Shaping a minibinder against a Bacillus sporulation protein

The starting design is a 78-residue minibinder that rests its second and third helices against the target, a sporulation protein from Bacillus (possibly one domain of it). All structures and outcomes here are computed predictions of how the two chains meet, not measurements.

Target sequence: MKFFSMFFIVLLLVTGCQSEESFDNKKSQTALIKTTNPPPVDLDNKDGISTAQLVKQYVEAKEELYDVAVVEGEKEILVAYKVKHYERFHMKKIEDDLSEALEKKFTEKDILVSSDYKIFLEVVRMKESLNKGELTKKEAKKRLSELVDLKEATT

Starting design: QARRIDLSSDSEDEERLEELRRKMQQLLRSGGGDEDEVDEVENQFLKLINSTKNSTVRQEASQILAIYLKNRSETIKQ

Folding the sequences together gives this model.
């Protein structure tokens, strides 16, 4: 005869406000999100609103994308992006559509787009190094040219 | 007197900017409107930004477009 121990009552946790710890967790997640959404990098020394800022905001309006890092050089703009959950099925189409849309809309410079996670990280690191004074704008322009060459070589 | 001639040229660009501002505001009230209409208004802003000789108009048009794109992004990602 199998006896089951239904007399073990799971101790009900005190319903003390769990929201305080949840609130602290939300603050930590919010801070992480702010550090992963890099502002655009403008290496072309324009006053006012940069093309990089307009590009970033335009791309962020696309429903398929989650995060966008943009760096603007003198001749090119590199747009590194992350797609939402179904990126695996739609990545080529998203890339082609985004590239076409950006080149038609922002005609002043060459637009290069990439969903490559390594390129996204390099743009984030570039912004951080510029903010810390560990990288000059001249060095950042050279780094951008290297990222562009790397992207074109892997096609 | 020379101001009158310059004001006329600046006035045309300023009038174009105000027309585009009103079109953009109407699209915001209607919840974005038709996607082709939105795309055309954005292109008209960019054409003004890229072609105007009036630095004040260029800066204001860029700021308006930036604000619009930010607001639209926040609406979609809500």

On the binder's helix 2, Asp39 and Glu42 form salt bridges with target Lys105, and Asn43 hydrogen-bonds to it. Binder Leu46 lies against target Lys105 and Phe106, and binder Asn50 against target Glu108. On helix 3, Ser62, Leu65, Leu69, Ser73, Ile76 and Lys77 follow a stretch of the target that includes Ile49, Leu54, Gln57, Tyr58, Glu60 and Ala61.

Each step mutates the running best, initially this design, and is compared with it. Mutations always refer to the binder.

Step 1. What does A66S do in helix 3?

Result: A large predicted gain, and this becomes the running best. Ala66 only grazes the target, whereas Ser66 rests against target Ile49 and hydrogen-bonds with target Gln57. A small hydroxyl seems well suited to reaching that polar neighbour without crowding it. The pose also shifts, which may contribute: binder Arg58 gains a salt bridge with target Asp47, binder Gln59 meets target Gly48, and binder Lys77 gives up a hydrogen bond to the target's backbone.

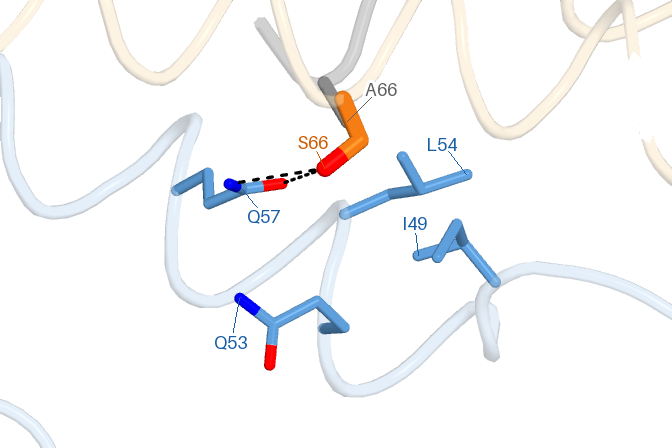
A66S near target Ile49, Leu54 and Gln57, with the old side chain gray, the new one orange and target residues blue. Here and below, any dashes link polar atoms that lie close in one sampled model; the text follows the consensus of the predictions, so the two can differ.

Step 2. How do I5A, N50Q and L69F fare together?

Result: The predicted effect is negative. Position 5, in a loop, has no lasting contact either way, and Gln50 touches target Glu108 as Asn50 does. Phe69 adds target Tyr58 to leucine's partners, Leu54 and Gln57, but binder Ser66 loses a backbone hydrogen bond to Gln57. The cost cannot be assigned to one mutation.

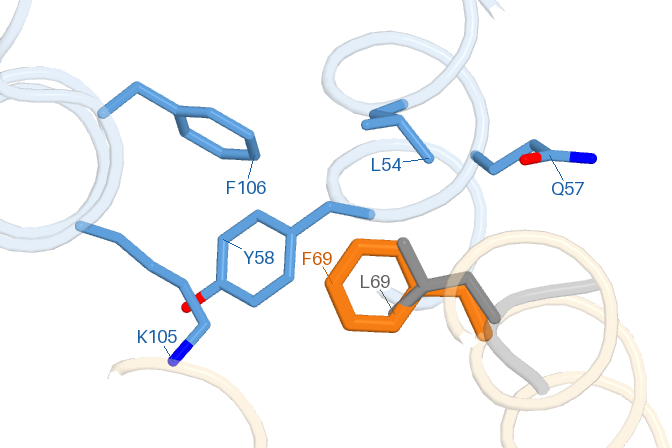
L69F among target Leu54, Gln57, Tyr58, Lys105 and Phe106.

Step 3. What happens with D39Y, L65F and K70Y?

Result: By the model, this variant is far less likely to bind. It has no reliable placement, so only the old contacts can guide us. Tyrosine removes the charge that pairs binder Asp39 with target Lys105, and phenylalanine adds bulk where binder Leu65 meets target Leu54. Binder Lys70 only brushes target Gln57.

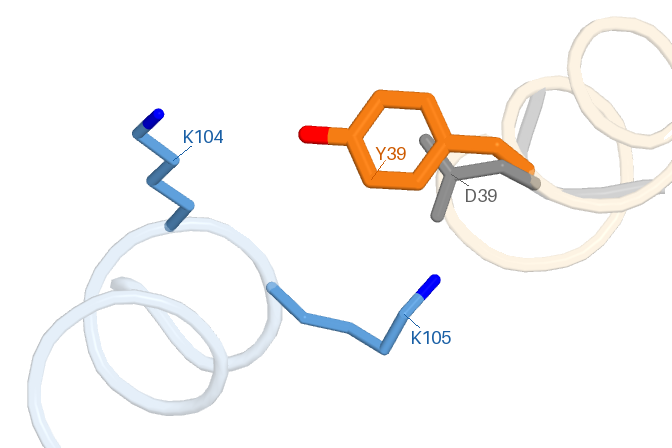
D39Y laid onto the earlier pose, beside target Lys104 and Lys105.

Step 4. What about R58K, L65H and S73D, all in helix 3?

Result: A large predicted loss, with the pose left uncertain. Lysine keeps the positive charge facing target Asp47, but histidine brings polarity to the greasy contact with target Leu54. Asp73 would also put a negative charge beside target Glu60, whose backbone Ser73 hydrogen-bonds. Either could plausibly hurt.

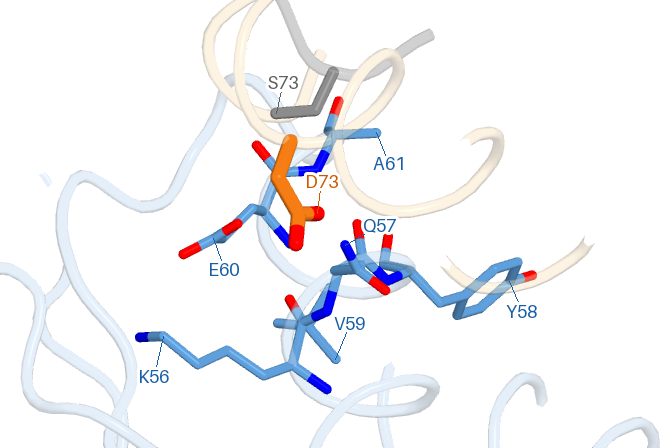
S73D laid onto the earlier pose, near target Gln57, Glu60 and Ala61.

Step 5. What does L69F do alone?

Result: The design is less likely to bind, by the model. The ring reaches target Tyr58 and Lys105 as well as Leu54 and Gln57. Farther along the helix, however, binder Arg58 loses target Asp47, and binder Ser62 loses its hydrogen bond to the backbone of target Ile49. The extra bulk may disturb how the helix sits.

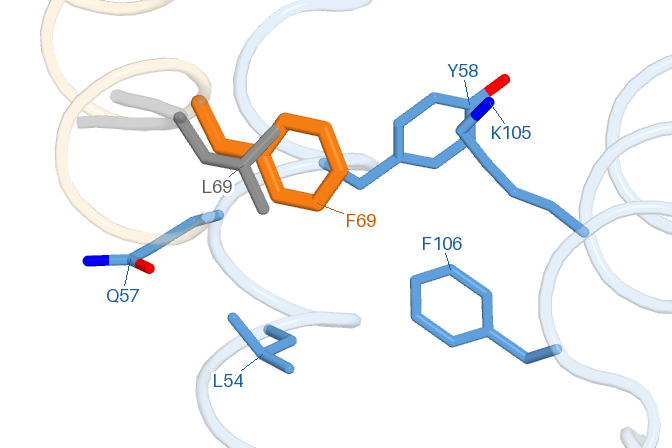
L69F with target Leu54, Gln57, Tyr58 and Lys105 around it.

Step 6. How does the combination N50Y, R58H and I76V perform?

Result: It gives a predicted loss. Tyr50 adds target Phe106 to its contact with Glu108, and Val76 keeps target Ala61 and Glu63. His58, shorter than arginine and mostly uncharged, does not hold target Asp47. The neighbouring links to target Gly48 and the Ile49 backbone also go, suggesting a looser grip on that loop.

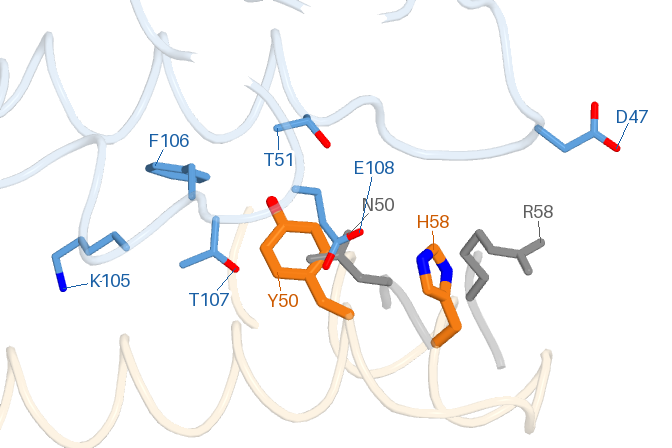
N50Y and R58H, with target Asp47, Phe106 and Glu108.

Step 7. What follows from Q59R by itself?

Result: The predicted effect is strongly negative. Binder Gln59 lies against target Asp47 and Gly48, but Arg59 makes no lasting contact, despite the opposite charge nearby. Binder Arg58 sits less closely against Asp47, and binder Ser62 loses its hydrogen bond to target Ile49. In this setting, the target loop appears less securely held.

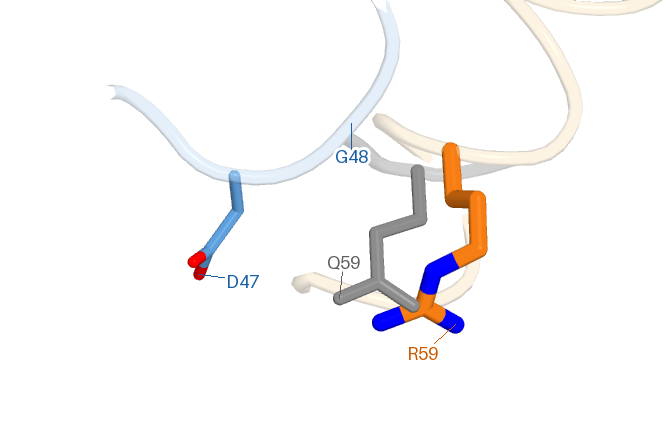
Q59R beside target Asp47 and Gly48.

Step 8. And if Q59R comes with L46V and S73A?

Result: A predicted gain, and all three are carried forward. Val46 keeps target Lys105 and Phe106, while Arg59 now touches target Gly48. Ala73 gives up serine's hydrogen bond but stays against target Glu60 and Ala61. Binder Gln63 gains target Ile49, though binder Arg58 loses its salt bridge. The smaller side chains may let the helices settle differently, but neither is tested alone. Evidently a mutation's effect can depend on its companions.

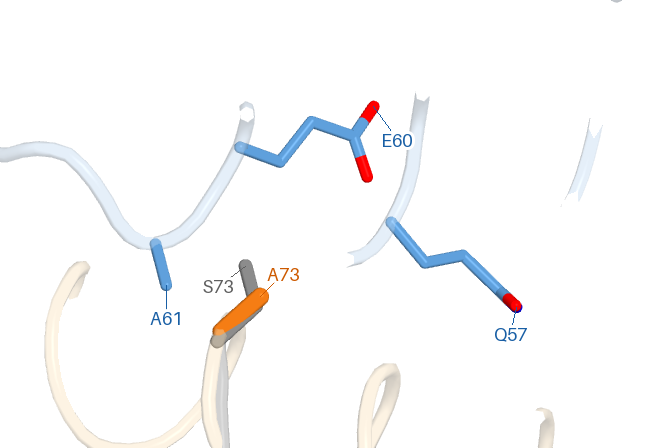
S73A near target Gln57, Glu60 and Ala61.

Step 9. Where do D39Y, Q63F and S66G lead?

Result: To a large predicted loss and no dependable pose. Tyr39 cannot form the salt bridge with target Lys105, and Phe63 puts a bulky ring beside target Ile49. Gly66 removes the hydroxyl that bonds to target Gln57, and glycine also tends to weaken helices.

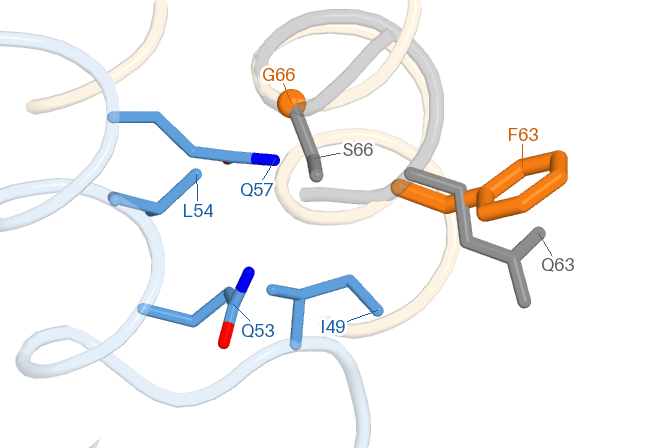
Q63F and S66G laid onto the earlier pose, near target Ile49, Leu54 and Gln57.

Step 10. What is the effect of D39P, N43Q and L65Q?

Result: Binding is much less likely, by the model, which cannot place this variant with confidence. Two partners of target Lys105 change at once: proline removes a charge and may distort helix 2, while glutamine lengthens a hydrogen-bonding side chain. Gln65 also offers a polar group to hydrophobic target Leu54.

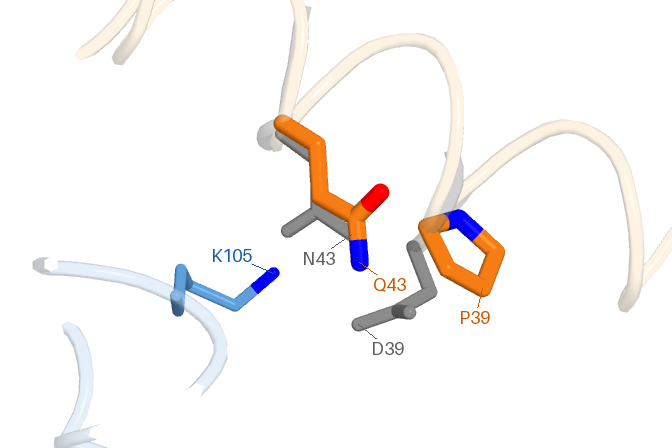
D39P and N43Q laid onto the earlier pose, beside target Lys105.

Step 11. How do G33P, Q63E and I76A compare with the running best?

Result: The predicted effect is positive, and the running best takes all three. Pro33 has no lasting target contact, though it may stiffen its loop. Binder Glu63 keeps target Ile49, and position 76 trades target Glu63 for Ala61 as it shrinks. Binder Arg58 gains target Lys46 and a hydrogen bond to the backbone of target Asp47. The credit belongs to the set.

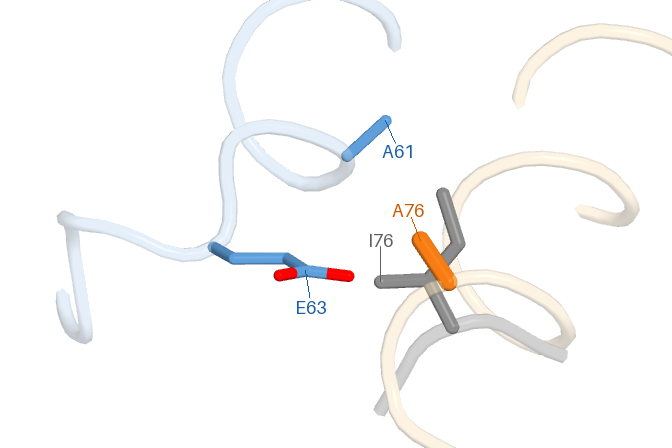
I76A near target Ala61 and Glu63.

Step 12. What does L65M change?

Result: It brings a predicted loss. Methionine touches target Leu54 just as leucine does, and binder Ser66 even gains a backbone hydrogen bond to target Gln57. The contacts do not explain the outcome, although branched leucine may fit better than flexible methionine.

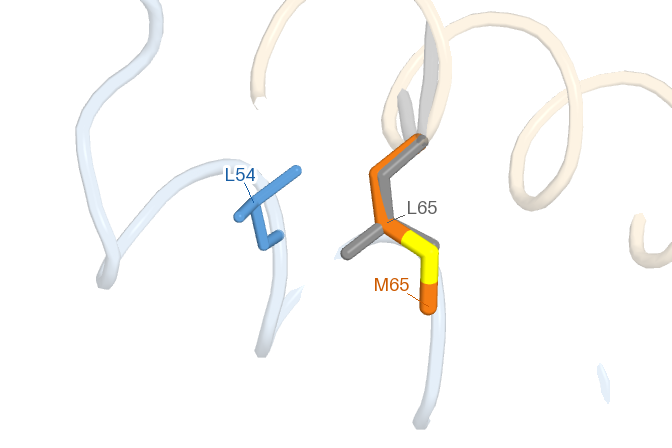
L65M against target Leu54.

Step 13. How does the design respond to N50Q, L69F and E74A?

Result: It is less likely to bind, by the model. Gln50 and Phe69 keep the same target partners, and position 74 has none either way. Binder Lys70 picks up target Gln57, but binder Arg58 loses target Lys46 and its hydrogen bond to Asp47, which may matter more.

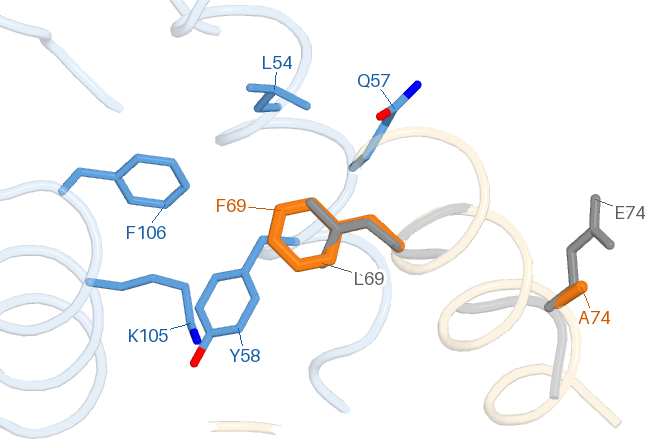
L69F and E74A, with target Leu54, Gln57 and Tyr58.

Step 14. What comes of D39W, S62L and A76Y?

Result: A large predicted loss, without a trustworthy pose. All three add bulk. Trp39 drops the charge facing target Lys105, Leu62 lacks serine's hydroxyl for bonding to the backbone of target Ile49, and Tyr76 may crowd target Ala61. Their separate costs are unknown.

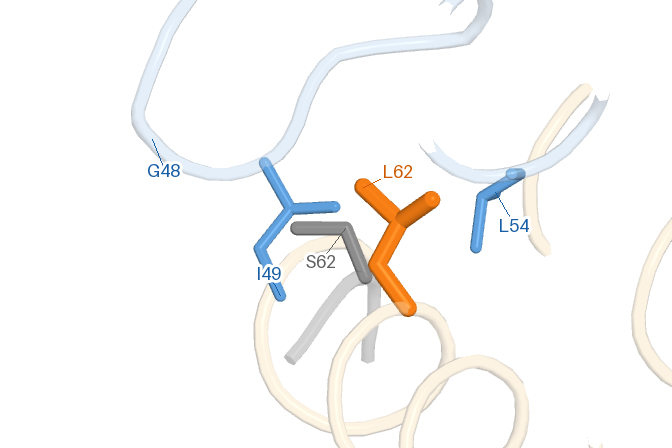
S62L near target Gly48, Ile49 and Leu54.

Step 15. What does N50Q do on its own?

Result: Its predicted effect is negative. The amide, now one carbon longer, still meets target Glu108, while binder Arg58 loses its hydrogen bond to the backbone of target Asp47. The local contacts offer no clear reason.

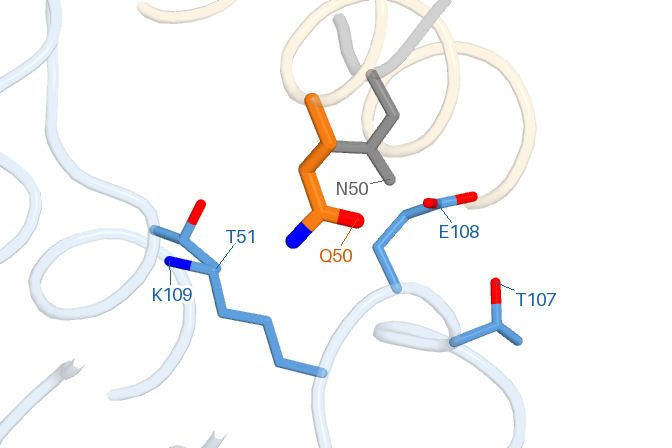
N50Q near target Thr51, Thr107 and Glu108.

Step 16. What if L69F accompanies E15R and K77R?

Result: There is essentially no predicted change, so the running best stays. Position 15, in helix 1, makes no lasting contact, and Phe69 keeps leucine's partners. Arg77 hydrogen-bonds to the backbone of target Glu60, which Lys77 only skims. That bond might offset a cost from phenylalanine, but this step cannot separate them.

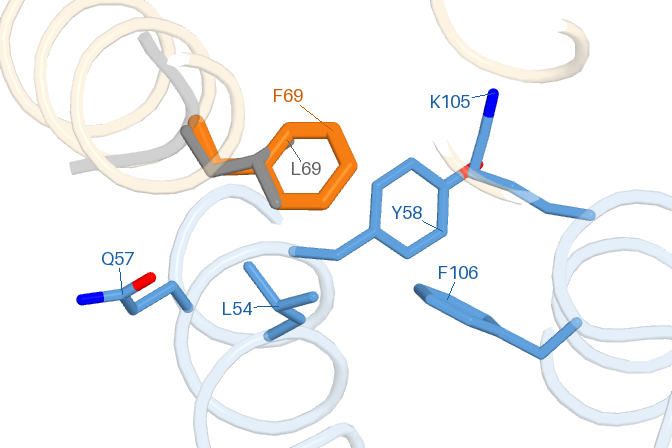
L69F beside target Leu54, Gln57, Tyr58 and Phe106.

Step 17. How do R58E, E63I and S66H turn out?

Result: The model finds binding far less likely and settles on no firm pose. Glu58 would face the like charge of target Asp47. Ile63 changes a contact with target Ile49, and His66 may be too large for serine's place between target Ile49 and Gln57.

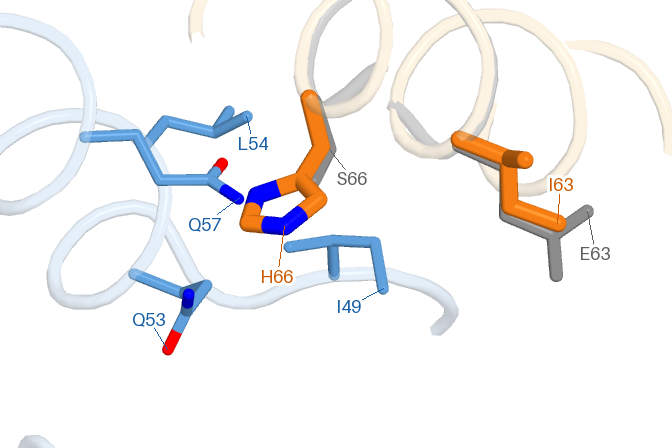
S66H and E63I laid onto the earlier pose, near target Ile49, Leu54 and Gln57.

Step 18. What is the outcome of A73R?

Result: A large predicted loss. Arg73 keeps target Glu60 and Ala61 and even adds a salt bridge with Glu60, but binder Ala76 loses Ala61. Serine and alanine both sit here in running bests, so the long side chain may prop this end of the helix away from the target.

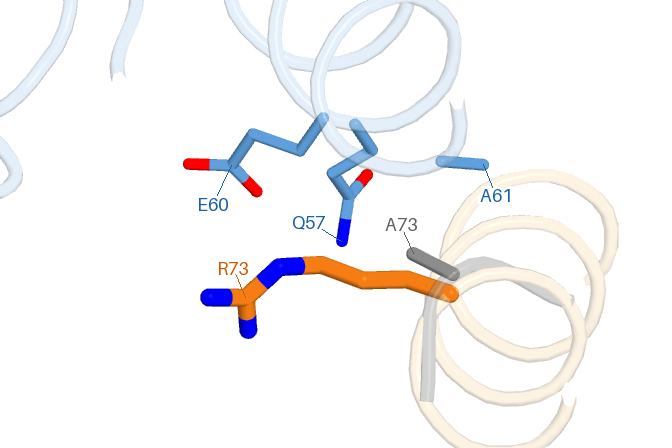
A73R near target Gln57, Glu60 and Ala61.

The best design overall comes from step 11 and carries G33P, L46V, Q59R, Q63E, A66S, S73A and I76A. It shows a large predicted gain over the start, and its interface is modelled with confidence, including a salt bridge from binder Arg59 to target Asp47.

Final design: QARRIDLSSDSEDEERLEELRRKMQQLLRSGGPDEDEVDEVENQFVKLINSTKNSTVRREASEILSIYLKNRAETAKQ

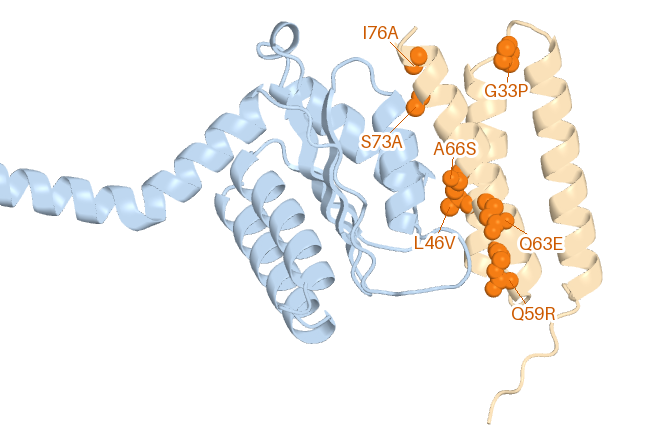
The final complex, with the target pale blue, the binder pale orange and side chains that differ from the start as orange spheres.

What does this target want from a binder? On helix 2, the predictions favor acidic Asp39 and Glu42, with polar Asn43, around target Lys105. Every variant replacing Asp39 is a large predicted loss, though each carries other mutations. Valine or leucine at 46 covers target Phe106, and asparagine is preferred to glutamine at 50.

On helix 3, they favor Arg58 at the target loop around Asp47, and small hydroxyls at 62 and 66 for hydrogen bonds to the target's Ile49 backbone and Gln57. Ser66 is the clearest single improvement. Leucines at 65 and 69 suit the hydrophobic patch around target Leu54 and Tyr58, and small residues at 73 and 76 suit target Ala61. Arg59 is favored only in combination.

The predictions argue against replacing Leu65, enlarging position 73 or expecting a benefit from phenylalanine at 69. An added contact or salt bridge is no assurance of a predicted gain, especially when it comes with lost contacts elsewhere along the helix.